# Reading a minibinder's interface with ribonuclease VapC

The starting design is a 74-residue minibinder that rests three helices and a loop against its target, the bacterial ribonuclease VapC.

Target sequence: MTLYLLDTNILSNVMRDPRGACATRIGLTPPEHLCTSIIVAAELRFGVLKRGSSTLAQRVEQLLASLPVLPLQADADRCYGQLRAELEKQGQLIGANDMLIAAHALAVEAVLVTDNTAEFARVAGLRIENWLRPTT

Starting binder: SLSKEERYERRMKIVSTLMSLMKEQRERQLRRKANGGNSEEALEEAELDENDEEESEEEIMARYNMYVNLFRSV

Predicted structure:
């Protein structure tokens, strides 16, 4: 069984393009294989407040209610420490929230679904798929 | 592990959410056409939508049936 953890840019695309590739793949995926991170939920809610849009607020809350929003738990702290130390050693740090999202995906043994493949590819051991731009 | 009932409930929640987003997008597109697309509210809504192509109610229902029927197929 493969667990998919959906990144901020994927869920944002679903809301902007509910007929697109991301939304279609989510609709075809068994629901027990889908989740997102509390960090992703935080980013989406910040985006709502930044825009001040009641329409976007409704979309975000409806979407977040439809799939598991996982809390950060014990193994995420160890995964974070390890991946950040490795990235720092190589001079290849990624964004602060992105490191938390990567650690979360590693801790729950999920495939991270994201359009930001170039940055996340720097994280050793992280499985990545891009449902916005599927490769052949 | 999720029970059969829990999987069905989560599937229907996801499908219902996607259908709601599609119907709301269609409603916004129809309002923009009726108003000429010039109000500040319409311009802000268009910025929030990535794809402005209209999909008929029949096409939306076909997507719903595709998602629901996949649960029953092997």

The binder's first helix runs from target P31 and E32, past S66 and Q62, to P18. Its second helix reaches target R51, the acidic loop that follows meets target R16, R19 and R59, and its third helix lies against target T24, G27 and L28.

Every structure and binding effect here is a computed estimate, not a measurement. Each trial modifies the parent sequence, meaning the best design so far, and is compared with it.

## 1. Q25L

Is binding to the target diminished in the Q25L variant? Yes, it is predicted to be. Binder Q25, on the first helix, touches target P18 and hydrogen-bonds to target R19 and the R16 backbone. Leucine's side chain cannot make those bonds, a plausible cost, although the variant cannot be placed reliably on the target.

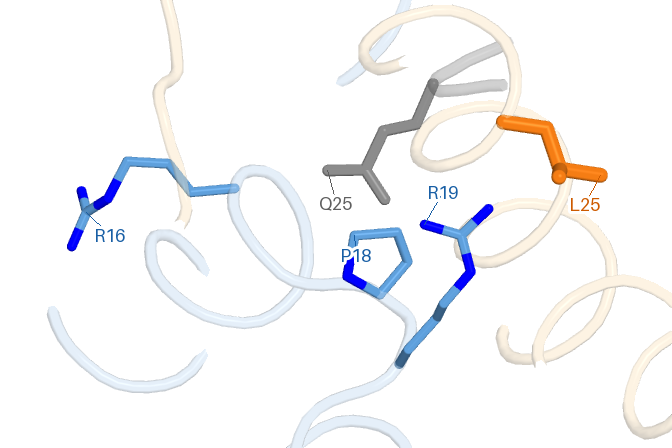
Q25L overlaid on the parent's pose, with the old side chain gray, the new one orange, and target R16, P18 and R19 blue. Dashes in these pictures mark polar contacts in a single prediction; the text follows the consensus of the predictions, so the two can differ.

## 2. Q25D

What would you expect if Q25D were applied instead? Expect roughly unchanged binding, so the parent sequence stays. Aspartate keeps the contact with target P18 and forms a salt bridge with R19, but gives up the R16 backbone bond. Among other shifts, the salt bridge to target R59 passes from binder D49 to E24. Taken with the leucine result, this suggests that the position prefers a polar side chain.

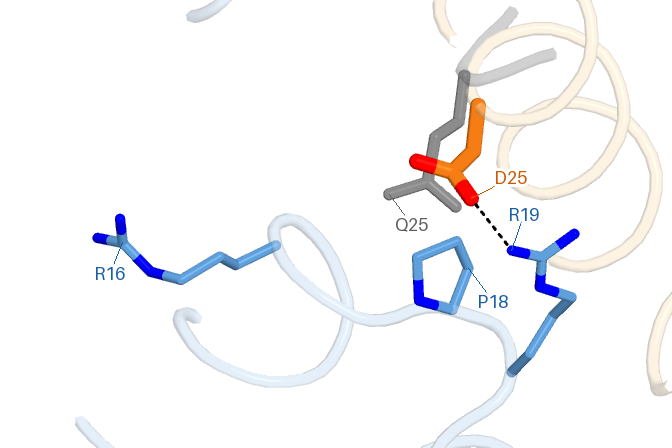
Q25D beside target R16, P18 and R19.

## 3. I14V/L18E

How does I14V/L18E compare with the parent sequence in affinity? It is predicted to fall short. On the first helix, binder I14 sits against target P31 and S66, while L18 grazes target V14, P18, A23 and G27. No dependable pose emerges. Valine may fill too little space, or glutamate may bring charge into largely nonpolar surroundings.

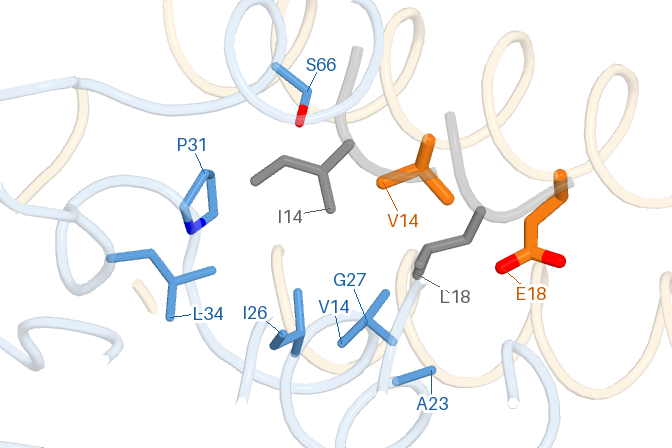
I14V/L18E overlaid on the parent's pose, near target V14, A23, G27, P31 and S66.

## 4. R7H

How would you rate R7H as a modification? Neutral, by prediction, and it is not kept. Binder R7, early in the first helix, touches target E32. Histidine retains that contact, hydrogen-bonds to E32 and also reaches target P31, yet the added contacts bring no clear advantage.

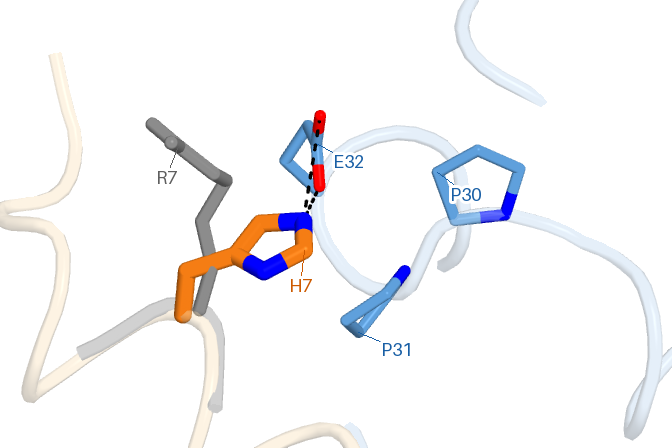
R7H beside target P30, P31 and E32.

## 5. L18M/E24L

What happens to binding if we go with L18M/E24L? Predicted binding gets weaker. Both positions lie on the first helix, where binder L18 only brushes the surface around target A23 and binder E24 has no consistent target partner. The variant's placement is uncertain, and these sparse contacts do not explain the loss.

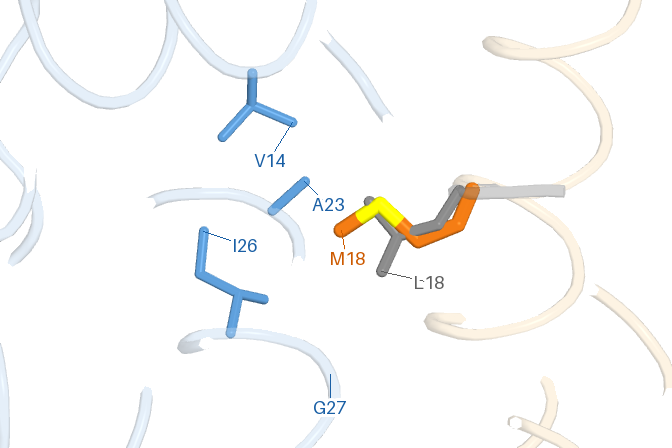
L18M among target V14, A23, I26 and G27.

## 6. S20Q/E50W

Is binding diminished in the S20Q/E50W variant? Yes, computed binding drops. Binder S20, on the first helix, hydrogen-bonds to target Q62. In the binder's loop, E50 hydrogen-bonds to target N13 and holds R16 through a salt bridge and a backbone-to-backbone bond. The new contacts are unresolved, but both replacements are larger, and either might crowd its site.

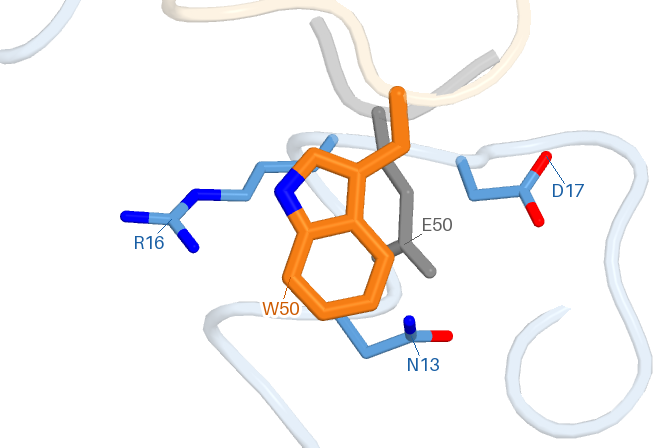
E50W beside target N13, R16 and D17.

## 7. T17S

What would you expect from T17S? Expect about the same binding, which leaves the parent sequence in place. Binder T17, midway along the first helix, nestles against target Q62 and L63. Serine lacks threonine's methyl group and loses that packing, while its backbone hydrogen-bonds to Q62, perhaps an even trade.

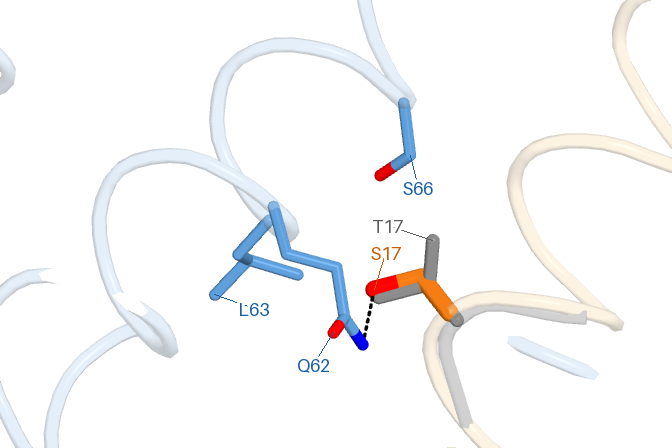
T17S beside target Q62, L63 and S66.

## 8. L2R/R10M

How does the affinity of L2R/R10M compare with that of the parent sequence? It falls short in the prediction. Binder L2, near the chain's start, touches target E32, and R10 on the first helix lies against target P31 and P68. An arginine near E32 looks attractive on paper, but no trustworthy pose supports such a pairing, and the cause of the loss remains open.

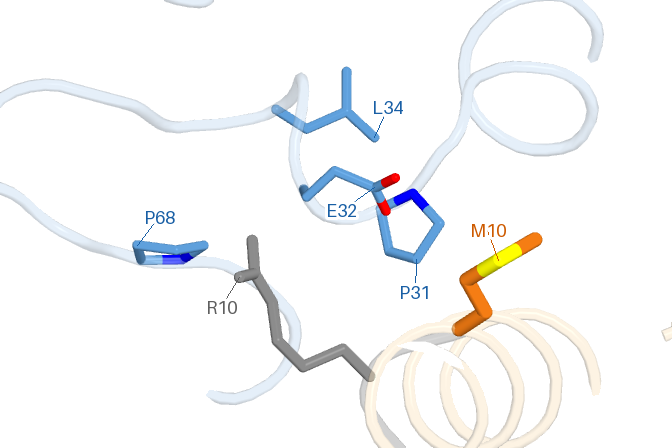
R10M overlaid on the parent's pose, near target P31, E32, L34 and P68.

## 9. T17E/E55K

How would you rate T17E/E55K? Harmful to predicted binding, most likely. Binder E55, in the loop, forms a salt bridge with target R19, so lysine could turn attraction into repulsion. Glutamate at binder position 17 also brings length and charge to the spot against target Q62 and L63. With no settled pose, either explanation remains an inference.

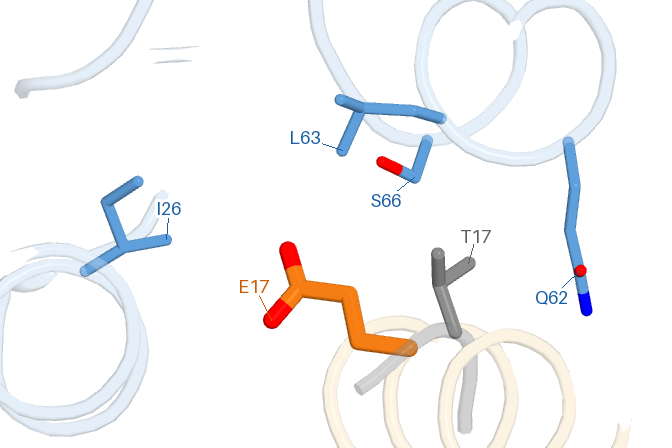
T17E overlaid on the parent's pose, near target I26, Q62, L63 and S66.

## 10. Q25V/R63W

What happens if we go with Q25V/R63W? Modelled binding weakens. Binder Q25 hydrogen-bonds to target R16 and R19, and binder R63, on the third helix, to target T24 and the R19 backbone. The variant finds no clear placement. Valine has no polar group and tryptophan is a poor mimic of arginine, so either could disturb this network.

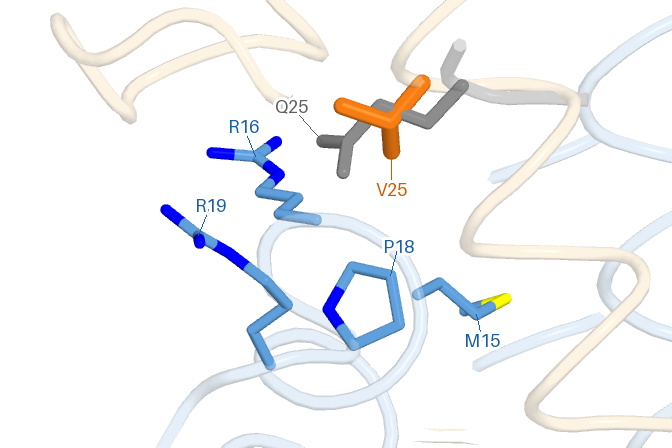
Q25V beside target M15, R16, P18 and R19.

## 11. L18E/Y67F

Is binding diminished with L18E/Y67F? Yes, according to the prediction. Binder Y67, on the third helix, leans on target G27 and L28, and phenylalanine keeps its ring without the hydroxyl. The new contacts cannot be read reliably. Charge at binder position 18, near target V14 and A23, is again a suspect, but L18E is never tested alone.

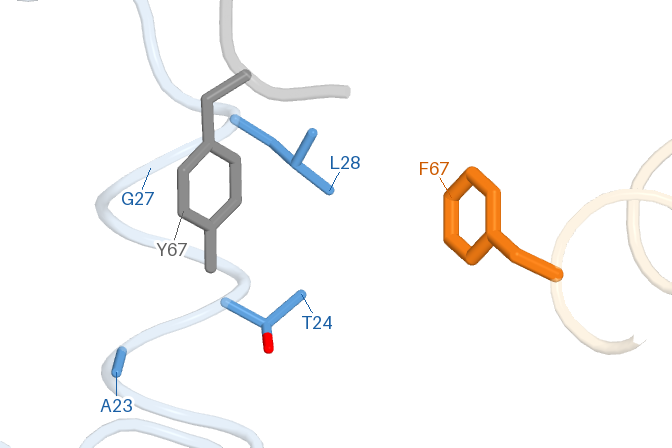
Y67F overlaid on the parent's pose, near target A23, T24, G27 and L28.

## 12. M22Q/R28D

What would you expect if M22Q/R28D were applied? Expect weaker binding, likely. On the first helix, binder M22 covers target P18 and R19, while binder R28 sits near the like charge of target R59. Aspartate might relieve that repulsion, but it is a poor helix former, and glutamine sacrifices nonpolar surface. The variant's pose is too uncertain to tell which matters.

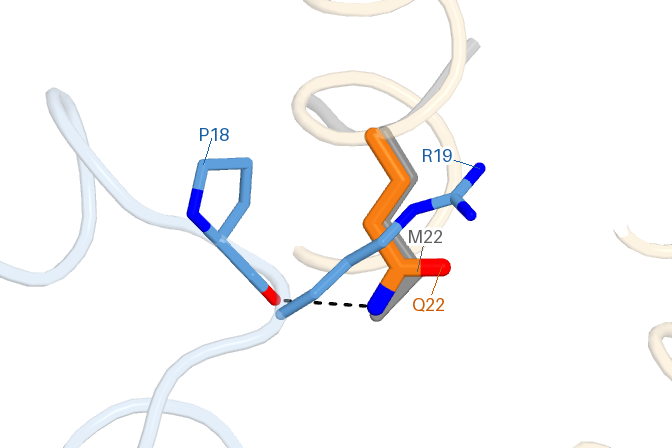
M22Q beside target P18 and R19.

## 13. K13T/D49W

How does K13T/D49W compare with the parent sequence? Its computed affinity falls short. Binder K13, on the first helix, lies along target A65 and S66 and hydrogen-bonds to the A65 backbone, while D49 in the loop pairs with target R59. No firm pose results. Threonine is probably too short for the former role, and tryptophan lacks the charge for the latter.

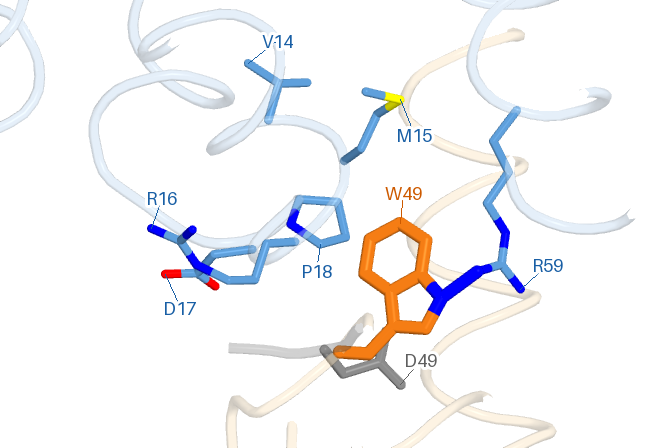
D49W near target M15, R16, P18 and R59.

## 14. R10V/S20F

How would you rate R10V/S20F? Harmful, the prediction says. Valine may not reach target P31 and P68 as binder R10 does, and phenylalanine cannot reproduce the hydrogen bond from binder S20 to target Q62. The variant's position on the target is unclear, and the effects of these first-helix substitutions cannot be separated.

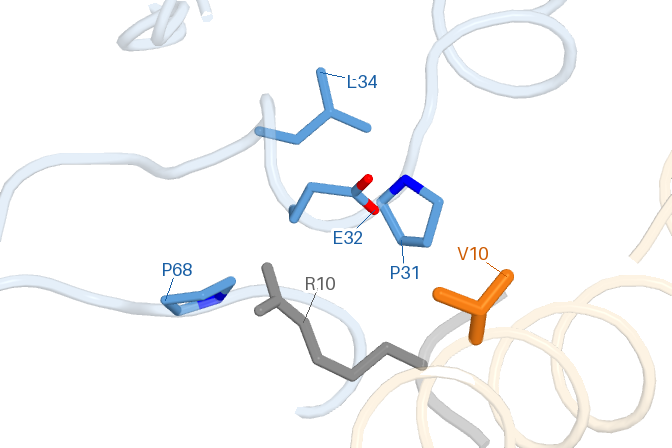
R10V overlaid on the parent's pose, near target P31, E32, L34 and P68.

## 15. E55I

What happens to binding if we go with E55I? It is predicted to improve greatly, and this variant becomes the parent sequence. Binder E55 both lies against target R19 and forms a salt bridge with it, whereas isoleucine keeps only the packing. Binder E59 takes over the salt bridge and the backbone of binder E54 gains a hydrogen bond to R19, although binder Q25 loses its bonds to target R16 and R19.

Arginine has a hydrocarbon stem as well as a charged tip. Isoleucine plausibly suits the stem while neighboring groups satisfy the tip, without the positive charge that lysine brings.

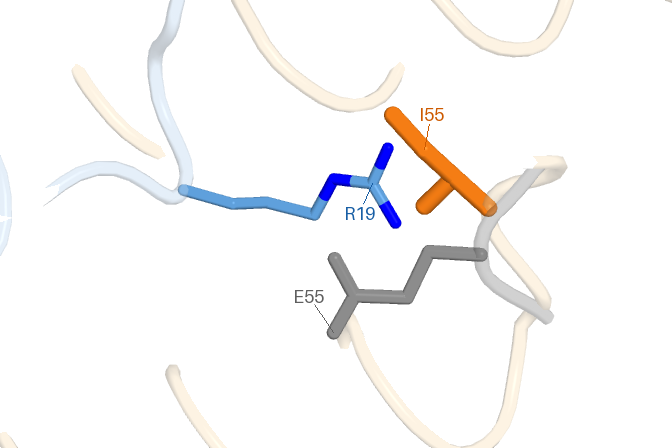
E55I beside target R19.

## 16. R11F/E50A

Is binding diminished in the R11F/E50A variant? No, it is predicted to be enhanced, and both substitutions carry forward. On the first helix, binder R11 rests on target P31, whereas phenylalanine only skims G27 and P31. Alanine at binder position 50 loses the bond to target N13 and the salt bridge with R16, but preserves the packing and backbone bond with R16. Binder Y67 also gains contact with target T24.

In the starting design E50 lies near the like charge of target D17, so removing its charge without adding tryptophan's bulk may help. Still, the contacts do not clearly explain the gain, and neither substitution can take the credit alone.

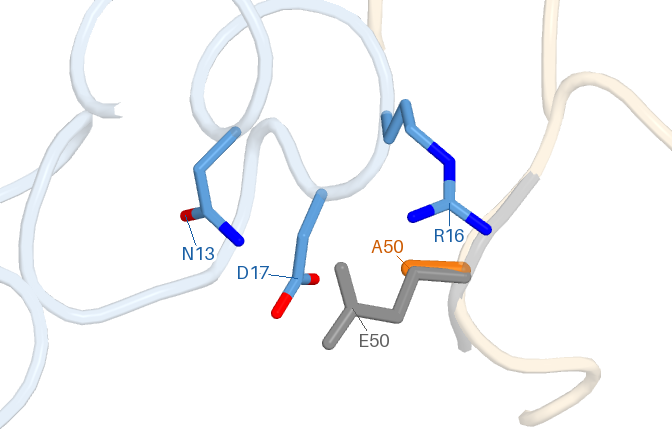
E50A beside target N13, R16 and D17.

## 17. L70N/V74Q

What would you expect if L70N/V74Q were applied? Expect stronger binding, probably, and both substitutions are kept. Binder L70, on the third helix, touches target L28. Asparagine retains that contact and adds a hydrogen bond to the L28 backbone. The binder's terminal V74 has no stable partner, but glutamine bonds to the same backbone and meets target P30. Amides seem to suit this exposed backbone, though each one's share is unknown.

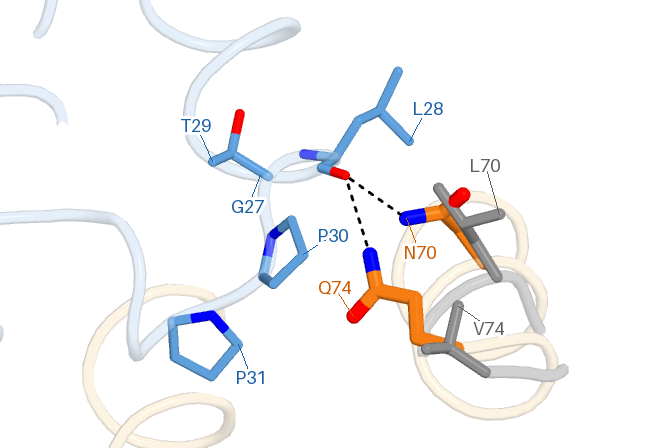
L70N/V74Q beside target L28, T29 and P30.

## What this target wants from a binder

The best design of the series carries R11F/E50A/E55I/L70N/V74Q and is predicted to bind far better than the start.

Final binder: SLSKEERYERFMKIVSTLMSLMKEQRERQLRRKANGGNSEEALEEAELDANDEEISEEEIMARYNMYVNNFRSQ

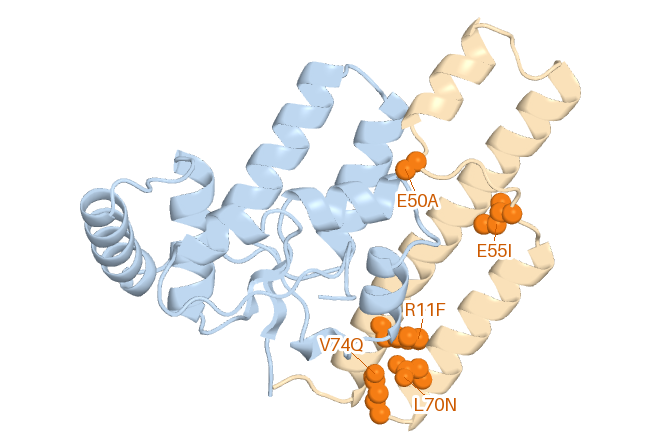
The final complex, with the target pale blue, the binder pale orange, and side chains that differ from the start as orange spheres.

The predictions favor a largely nonpolar face on the binder's first helix: I14 against target P31 and S66, L18 against A23, and L21 and M22 around P18. Binder position 25 does better polar than leucine, at least in the starting background, while positions 7 and 17 tolerate histidine and serine respectively.

Around the target's arginines, they favor a mix of packing, backbone bonds and acids. Target R19 takes nonpolar I55, acidic E59 and the loop backbone, with binder R63 bonding to its main chain. Target R16 accepts small A50, and target R59 pairs with D49. Around target L28, the favored arrangement is packing from binder M66 and Y67, with amides at positions 70 and 74.

The predictions argue against leucine at binder position 25. More tentatively, since these substitutions come in pairs, they disfavor acids at 17 or 18, lysine at 55, larger side chains at 20, shorter ones at 10, 13 or 14, and tryptophan at 49, 50 or 63.